# Designing a minibinder against an intradiol ring-cleavage dioxygenase

This site mixes two kinds of chemistry. An exposed strand edge offers backbone groups for hydrogen bonding, while the helices and loops around it present nonpolar side chains interspersed with charged ones. A binder has to satisfy the first while covering the second, without burying polar groups that find no partner.

The target is an intradiol ring-cleavage dioxygenase domain-containing protein from Rhodospirillales, possibly a single domain of it: MSETADLNPILARRTPDQILGPFFPVTQAPDTSGDLTRGGRAQGTILYLSGRVTNLAGEAVAGARMEIWQANAHGKYLHPNDDNSAPIDPNFAGFALIFTGSDGSYAIKTVRPKAYPTSPTTVRPAHIHFRVTGAFEQFVTQMYFQGDPWNDQDPFLQSARRKEALIVDPHPAPPPAEPGAEAASFDIVLVRG

The starting design is a 63-residue minibinder: MLEVVEEFTKKDKKFRIILDKNEYDDYQYTYHIVNEDDDIIATYTFYDEDSFEKVKKLIEKLK

Folding the sequences together gives this model.
């Protein structure tokens, strides 16, 4: 009898986990308003991002702490160790802290991040980081965008079990919204929450 | 990769702490707390080598 239990069937049903990455905010205070764009002044395509956090029993994970961070529309993080030459956007906060509602829902207003180089020959596709903390679970993942030309070469996305669960396909945001604004839905399924 | 790193008993029930190492991040440590029925009752993720000590402190607080 195995001592480790076969957890793979359980873990395959949750949203695939992803690495935290090197740019989790360490000195930056999060934006708690849910609007990373300073009222739409941030550069790039405005993205209205929402979803629900649930568990494998199909229950809402209410009151979960959500930390969401990303590069700006130029591919630049505010983290002090991000040396890439892309410009900082002073109107983009880059780090959100919000809590899920009683139905597990969340929403933020952000921008589509840009893919960014990690070496002269490698590029990470556009993505948004999530850390979700419930009563029984802390979980980290990354959300990706349909059609990004770097997705198919990214070892972190491509190694994910059920990688399609990490990819969103934004659509035009319903009015009222900024010209060219998009909306996307990204649901997160935890084991217990 | 899954590895049992400790077993413990609480209120006469046996539990396992299972380390779930991410092959793409040597610094990520994910621990699943699993009961006798193979249910995951808690999961904690850390990014440092002293993470097991943190897990043990968290387990002491579980009812």
């Amino acid at each position: 009898m195995s001592e480790t239990a076969d957890l793979n069937p359980i873990l395959a049903r949750r949203t695939p986990d992803q690495i935290l990455g090197p740019f989790f905010p360490v000195t930056q205070a999060p934006d708690t308003s849910g609007d990373l764009t300073r009222g739409g002044r941030a550069q790039g395509t405005i993205l209205y991002l929402s979803g629900r956090v649930t568990n494998l029993a199909g229950e809402a994970v209410a009151g979960a702490r959500m930390e969401i961070w990303q590069a700006n529309a130029h591919g630049k993080y505010l983290h002090p160790n991000d040396d890439n030459s892309a410009p900082i956007d002073p109107n983009f906060a880059g780090f959100a802290l919000i809590f899920t509602g009683s139905d597990g829902s969340y929403a933020i207003k952000t921008v589509r991040p840009k893919a960014y180089p990690t070496s002269p020959t490698t590029v990470r596709p556009a993505h948004i980081h999530f850390r979700v903390t419930g009563a029984f679970e802390q979980f980290v993942t990354q959300m990706y965008f349909q059609g990004d030309p770097w997705n198919d070469q990214d070892p972190f996305l491509q190694s994910a079990r059920r990688k399609e669960a990490l990819i969103v396909d934004p659509h035009p945001a319903p009015p009222p919204a900024e010209p060219g604004a998009e909306a996307a839905s990204f649901d997160i399924v935890l084991v217990r929450g | 990769m899954l590895e049992v790193v400790e077993e413990f008993t609480k209120k006469d029930k046996k539990f396992r702490i299972i380390l779930d190492k991410n092959e793409y991040d040597d610094y990520q440590y994910t621990y699943h707390i699993v009961n006798e029925d193979d249910d995951i009752i808690a999961t904690y993720t850390f990014y440092d080598e002293d993470s097991f000590e943190k897990v043990k402190k968290l387990i002491e607080k579980l009812k």

All structures and outcomes here come from computational predictions of the interface, and no affinity has been measured. Each variant carries substitutions in the binder and is compared with the template, the best design up to that point.

## The binder's N-terminus, loops and strand 4

Variant 1 combines V4L and Y24F and is expected to enhance affinity. Binder position 4, in strand 1, keeps its contact with target E3 but gives up T4. Loop position 24 lies against the helical target residues F156 and S159 both before and after. Removing a hydroxyl beside F156 may make the ring cheaper to bury, although neither substitution is tested alone. Both enter the template.

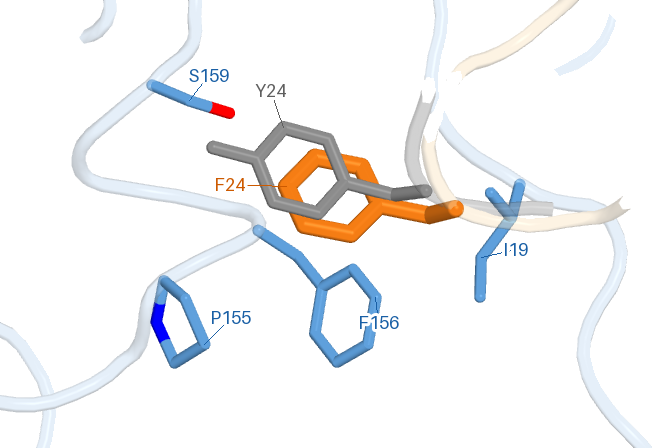
Y24F beside target I19, P155, F156 and S159, with the old side chain in gray, the new one in orange and target residues in blue. Here and below, any dashes link polar atoms that lie close in one sampled model; the text goes by what most predictions agree on, which may be fewer bonds.

Variant 2, L4N with A42I, is predicted to leave affinity about the same. Binder N4 lets go of target E3 and only grazes T4, while the larger I42 in strand 4 makes less contact with target F136 than alanine does. Elsewhere, binder D20 gains a salt bridge to target R14, binder Q28 gains hydrogen bonds to the backbone of target Q18 and L20, and binder H32 leaves target L7. These shifts may cancel, and the template stays.

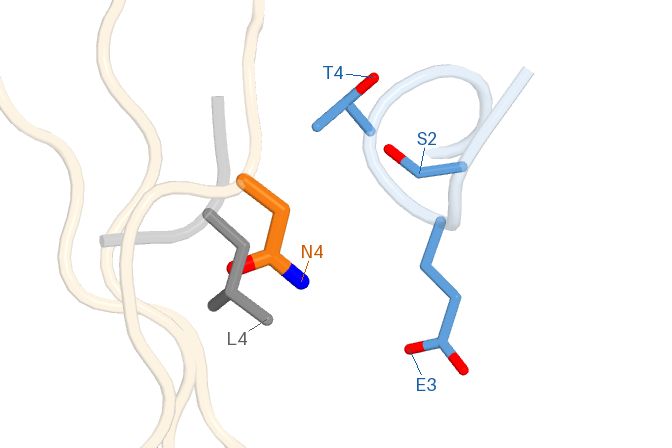
L4N near target S2, E3 and T4.

For variant 3, Y44W alone, no appreciable change in affinity is expected. Neither ring at this strand 4 position holds a consistent contact with the target, so the larger indole appears to have nothing to cover in this pose. It is not adopted.

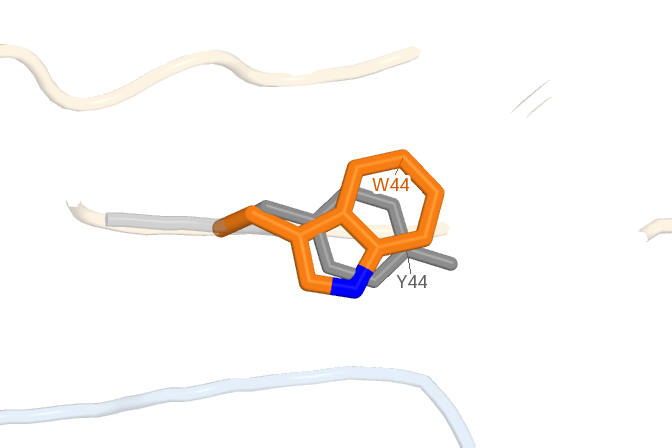
Y44W, with no target residue close enough to be drawn.

Variant 4 pairs L2F with Y47F and is expected to enhance affinity greatly. Binder L2 touches target T4 and L7, whereas F2 spreads over D6, L7, N8 and L11, reaching the target's N-terminal helix. In the loop after strand 4, binder F47 keeps target L20 and adds V140. Both rings meet aliphatic side chains, a plausible source of the gain, though their shares are unknown. Binder Q28 also bonds to the backbone of target Q18 and L20, and binder Y44 now reaches target F136. This becomes the template.

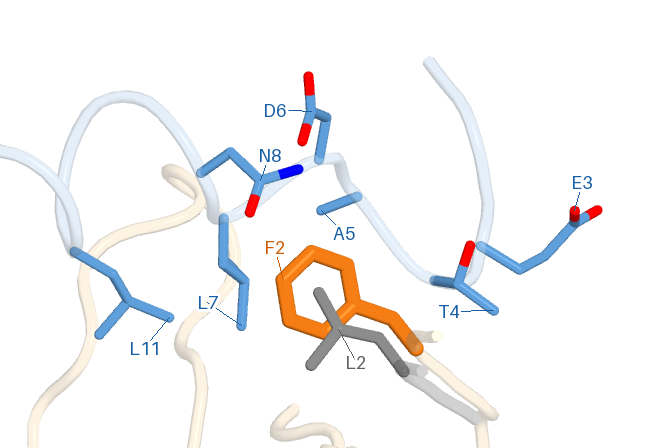
L2F alongside the target segment from E3 to N8, and L11.

Variant 5 tries Y44W on the new template and is expected to enhance affinity. Where tyrosine touches only target F136, tryptophan extends across F136, E137 and Q138. The contrast with variant 3 suggests that a larger ring helps once position 44 is already within reach of the target. W44 is carried forward.

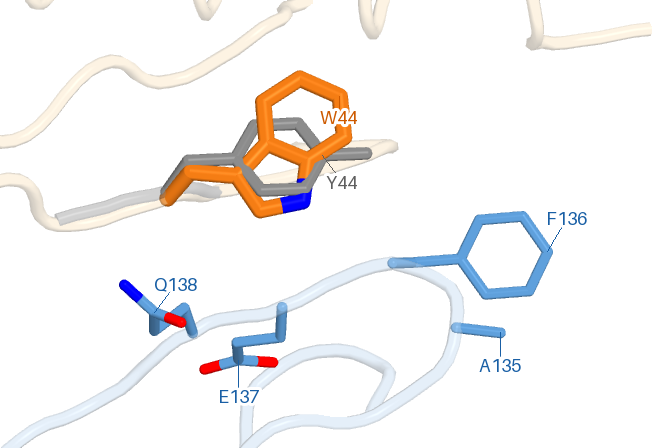
Y44W next to target A135, F136, E137 and Q138.

## The loops and the start of strand 4

Variant 6 introduces D38Y and I40Y, which together are expected to reduce affinity sharply. In the loop before strand 4, binder I40 sits among target L7, I10, L11 and V191. Y40 abandons the first three and lies against V191 and R192. Binder position 38 trades target A5 for contact and a hydrogen bond with E3, while binder V34 loses target L7. The likeliest reading is that tyrosine fits the aliphatic cluster poorly and the new bond cannot compensate. The template is kept.

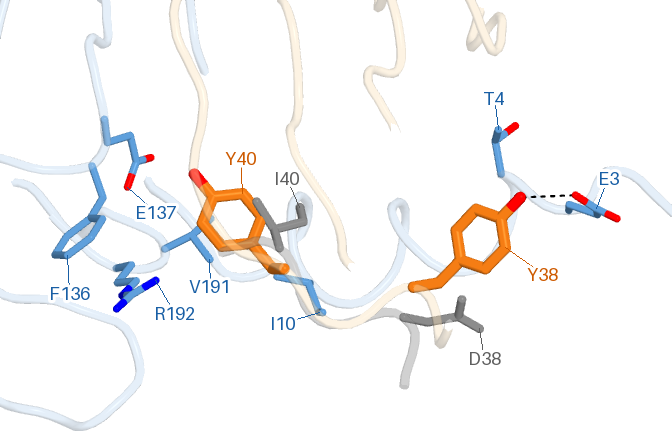
I40Y and D38Y, shown with target E3, T4, I10, F136, E137, V191 and R192.

Reduced affinity is expected for variant 7, F24L with F47L. Binder L24 retains target F156 but loses P155 and S159, and binder L47 retains target L20 but loses V140. Leucine is nonpolar but seems too short to span these patches as the rings do. New contacts elsewhere, including binder T45 with target V140, do not make up the difference, and both phenylalanines stay.

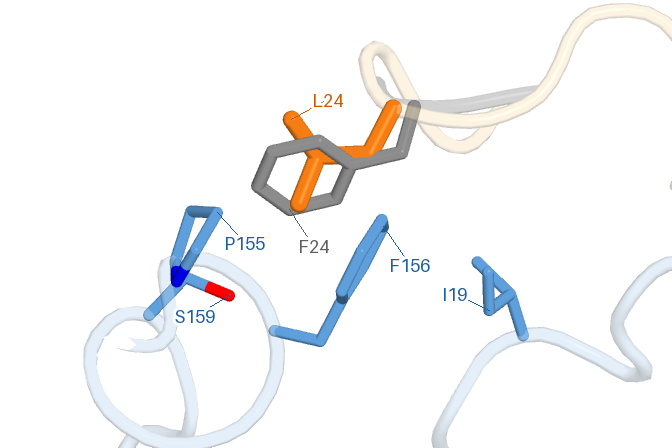
F24L facing target I19, P155, F156 and S159.

With I41F and F47Y, variant 8 is predicted to bind about as well as the template. Binder position 41, in strand 4, keeps its backbone hydrogen bond to target R192 and adds ring contacts with F136 and R192. Binder Y47 still covers target L20 and V140. However, binder F24 loses target P155, and binder Q28 loses its bonds to the target backbone. Gains may be masking losses, and neither substitution is kept.

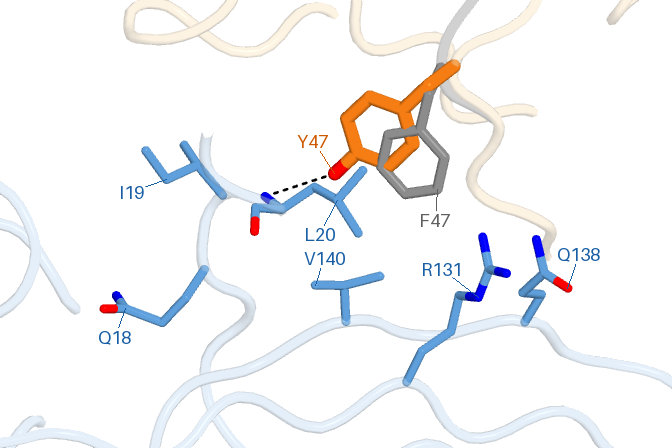
F47Y among target Q18, I19, L20, R131, Q138 and V140.

Variant 9, I41Y with F46R, is expected to reduce affinity. Binder Y41 makes the same contacts with target F136 and R192 as F41 does. Farther along strand 4, binder F46 only brushes target Q138, and R46 finds no lasting partner. Binder T45 also loses a backbone hydrogen bond to target Q138, and binder D38 leaves target A5. Arginine may unsettle the strand, but the added hydroxyl at 41 cannot be excluded as a cause. The template is unchanged.

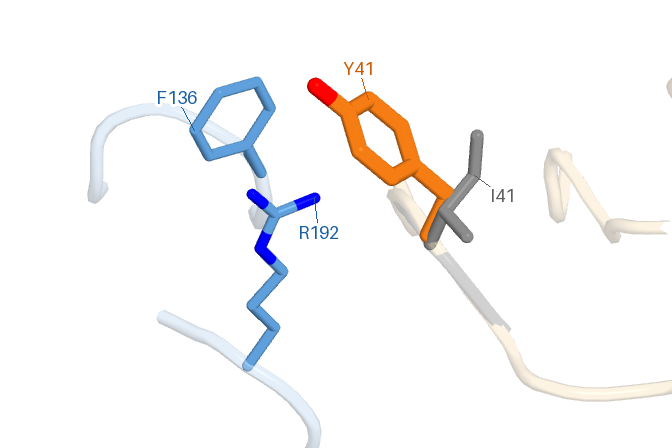
I41Y beside target F136 and R192.

## The sheet face and its neighboring loops

Variant 10 makes H32T and V34Y in strand 3, and a large reduction in affinity is expected. In the template, binder H32 rests against target L7 and L11, and binder V34 against L7. The variant cannot be placed reliably on the target, so its contacts are unknown. Shrinking one side chain while enlarging its neighbor may spoil the surface that receives L7. Both substitutions are dropped.

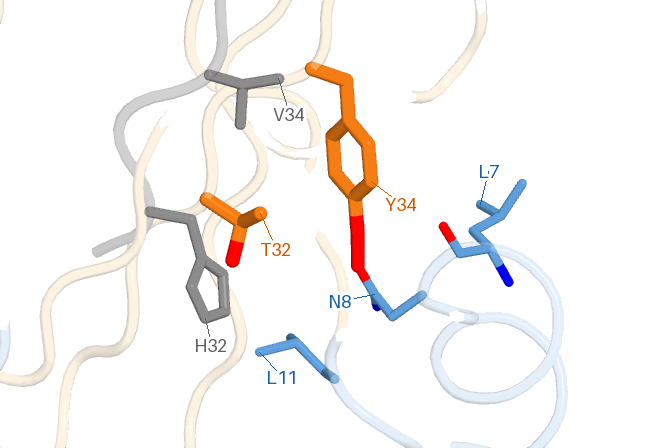
V34Y and H32T, shown with target L7, N8 and L11.

On its own, F47L in variant 11 is expected to reduce affinity. As in variant 7, binder L47 holds target L20 but no longer reaches V140. Binder F24 also loses target S159 and binder L62 loses target F136, although binder W44 picks up target T133. This substitution is enough to incur a penalty, which leaves the separate cost of F24L unresolved. F47 remains.

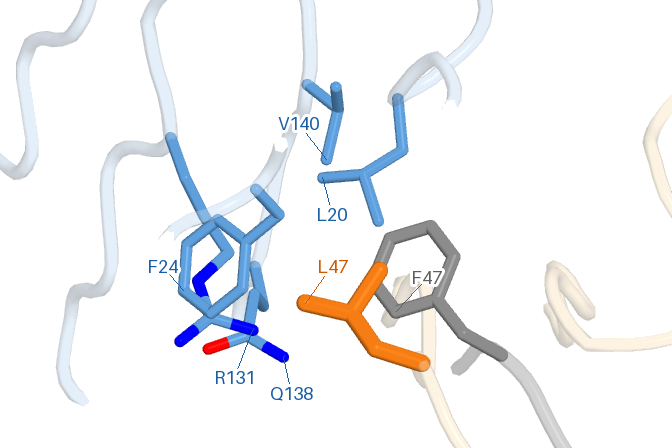
F47L with target L20, R131, Q138 and V140 nearby.

Variant 12 carries only Q28F and is expected to reduce affinity. Binder Q28, in a loop, touches target I19 and hydrogen-bonds to the backbone of Q18 and L20. Phenylalanine lies along target D17, Q18 and I19 but cannot form those bonds. Exposed backbone beside an aspartate probably suits an amide better than a nonpolar ring, and glutamine is retained.

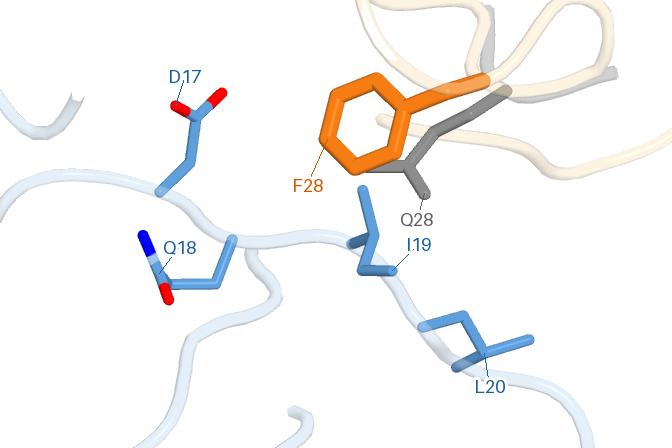
Q28F against target D17, Q18, I19 and L20.

Predicted affinity is essentially unchanged in variant 13, I18V with A42V. In strand 2, binder I18 contacts target T4 and L7, while the shorter valine only skims L7. Binder V42 meets target F136 just as alanine does. Elsewhere, binder W44 gains target T133 and binder L62 loses F136. These modest size changes appear tolerable together, but the template stays.

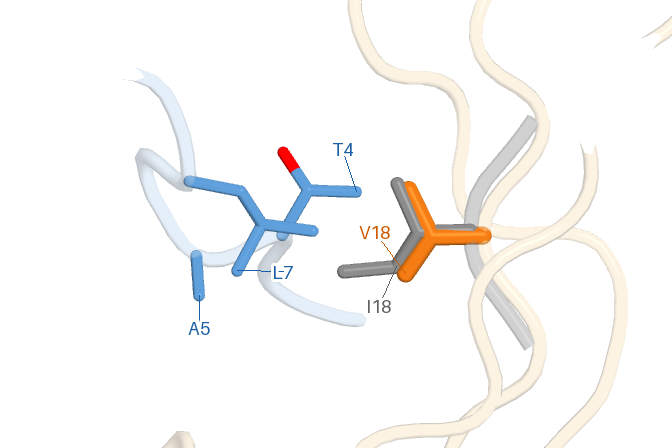
I18V near target T4, A5 and L7.

Variant 14, R16N with F24W, is expected neither to enhance nor to reduce affinity appreciably. Binder R16 in strand 2 makes only glancing contact with target S2 through A5, and asparagine loses even that. Binder W24 covers the same target P155, F156 and S159 as phenylalanine, so its extra bulk reaches no new partner. Binder Q28 loses its bond to target Q18, and binder D38 leaves target A5. Neither substitution is adopted.

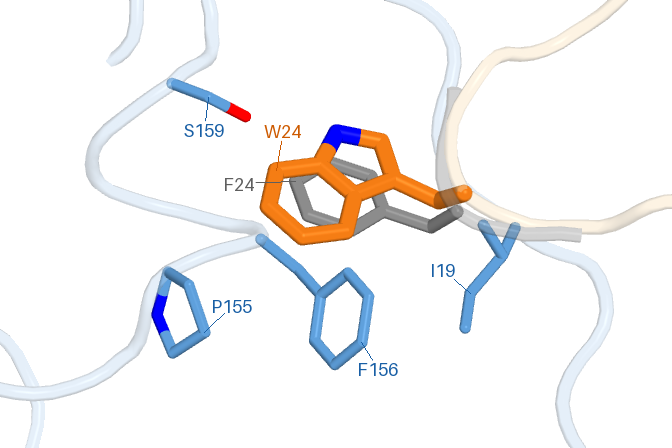
F24W facing target I19, P155, F156 and S159.

## Strand 4 along the target's strand edge

The single substitution W44T, variant 15, is expected to reduce affinity markedly. Tryptophan's contact across target F136, E137 and Q138 shrinks to a light touch on Q138, and binder T43 loses target V191. Threonine generally suits a strand, so lost surface coverage is the more plausible explanation, consistent with variant 5. W44 stays.

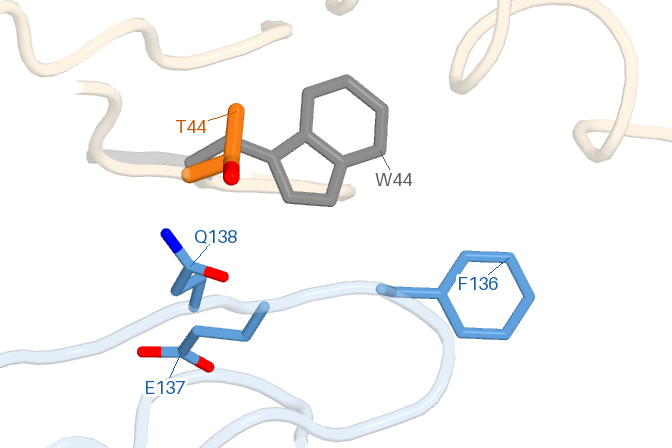
W44T next to target F136, E137 and Q138.

For variant 16, T43L with T45I, the expectation is a steep reduction in affinity. These threonines form the template's strand pairing: binder T43 bonds backbone to backbone with target F136 and Q138, and binder T45 with Q138. The side chain of T45 also bonds to the Q138 backbone. No dependable bound structure emerges for the variant. Larger side chains may crowd the pairing, or the hydroxyl at 45 may be missed. The template is retained.

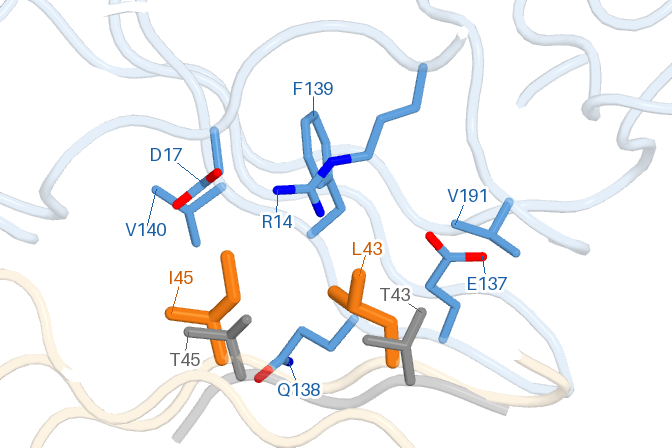
T43L and T45I, shown with target R14, D17, E137, Q138, F139, V140 and V191.

Variant 17 combines T43V and F46L and is expected to enhance affinity. Binder V43 preserves the backbone bonds to target F136 and Q138 and the contacts with E137 and V191. Binder L46, like phenylalanine, only brushes target Q138, while binder F24 gains target I19. Valine keeps threonine's branched shape and may sit more comfortably beside V191, but the largely unchanged contacts do not show which substitution helps. Both are carried forward.

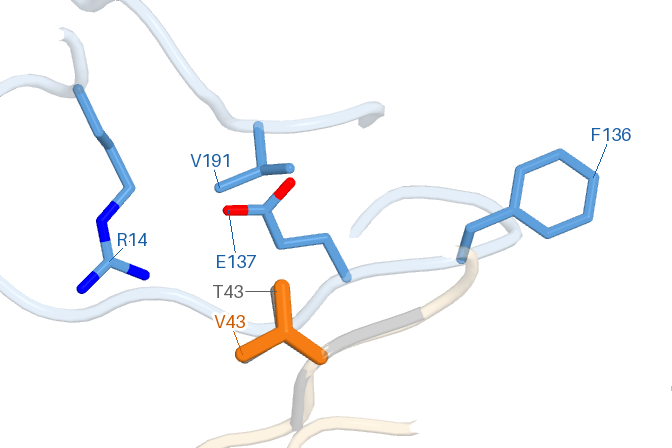
T43V among target R14, F136, E137 and V191.

## The whole interface

Variant 17 is the best design overall, carrying L2F, V4L, Y24F, T43V, Y44W, F46L and Y47F. Its interface is modelled with confidence, and its predicted affinity is far above that of the starting design.

Its sequence is: MFELVEEFTKKDKKFRIILDKNEFDDYQYTYHIVNEDDDIIAVWTLFDEDSFEKVKKLIEKLK

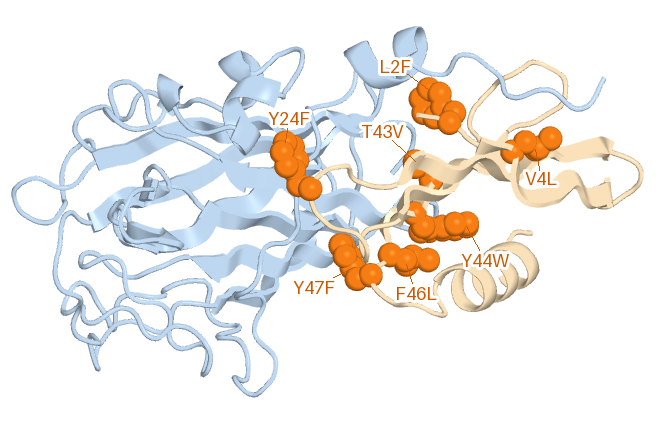
The final complex, with the target in pale blue, the binder in pale orange and side chains that differ from the start as orange spheres.

The predictions favor a binder whose strand 4 pairs with the backbone of target F136 and Q138 through compact, β-branched residues, valine at 43 and threonine at 45. Between them, binder position 44 does best with tryptophan, provided the pose brings it against target F136 through Q138.

Around that pairing, the predictions favor an aromatic ring at binder 47 to span target L20 and V140, and a polar side chain such as glutamine at binder 28 for the backbone of target Q18 and L20. With less certainty, since these positions change only in pairs, they favor phenylalanine at binder 24 over target P155 and F156, and binder F2, H32, V34 and I40 around the target's nonpolar L7, I10 and L11. Binder positions 4, 16, 18 and 42 appear more forgiving.

The substitutions to avoid, on these predictions, are threonine at 44, leucine at 47 and phenylalanine at 28, along with the pairs D38Y/I40Y, H32T/V34Y, T43L/T45I and I41Y/F46R. Added bulk is favored where it covers more of the target without displacing existing nonpolar contacts or hydrogen bonds to its backbone.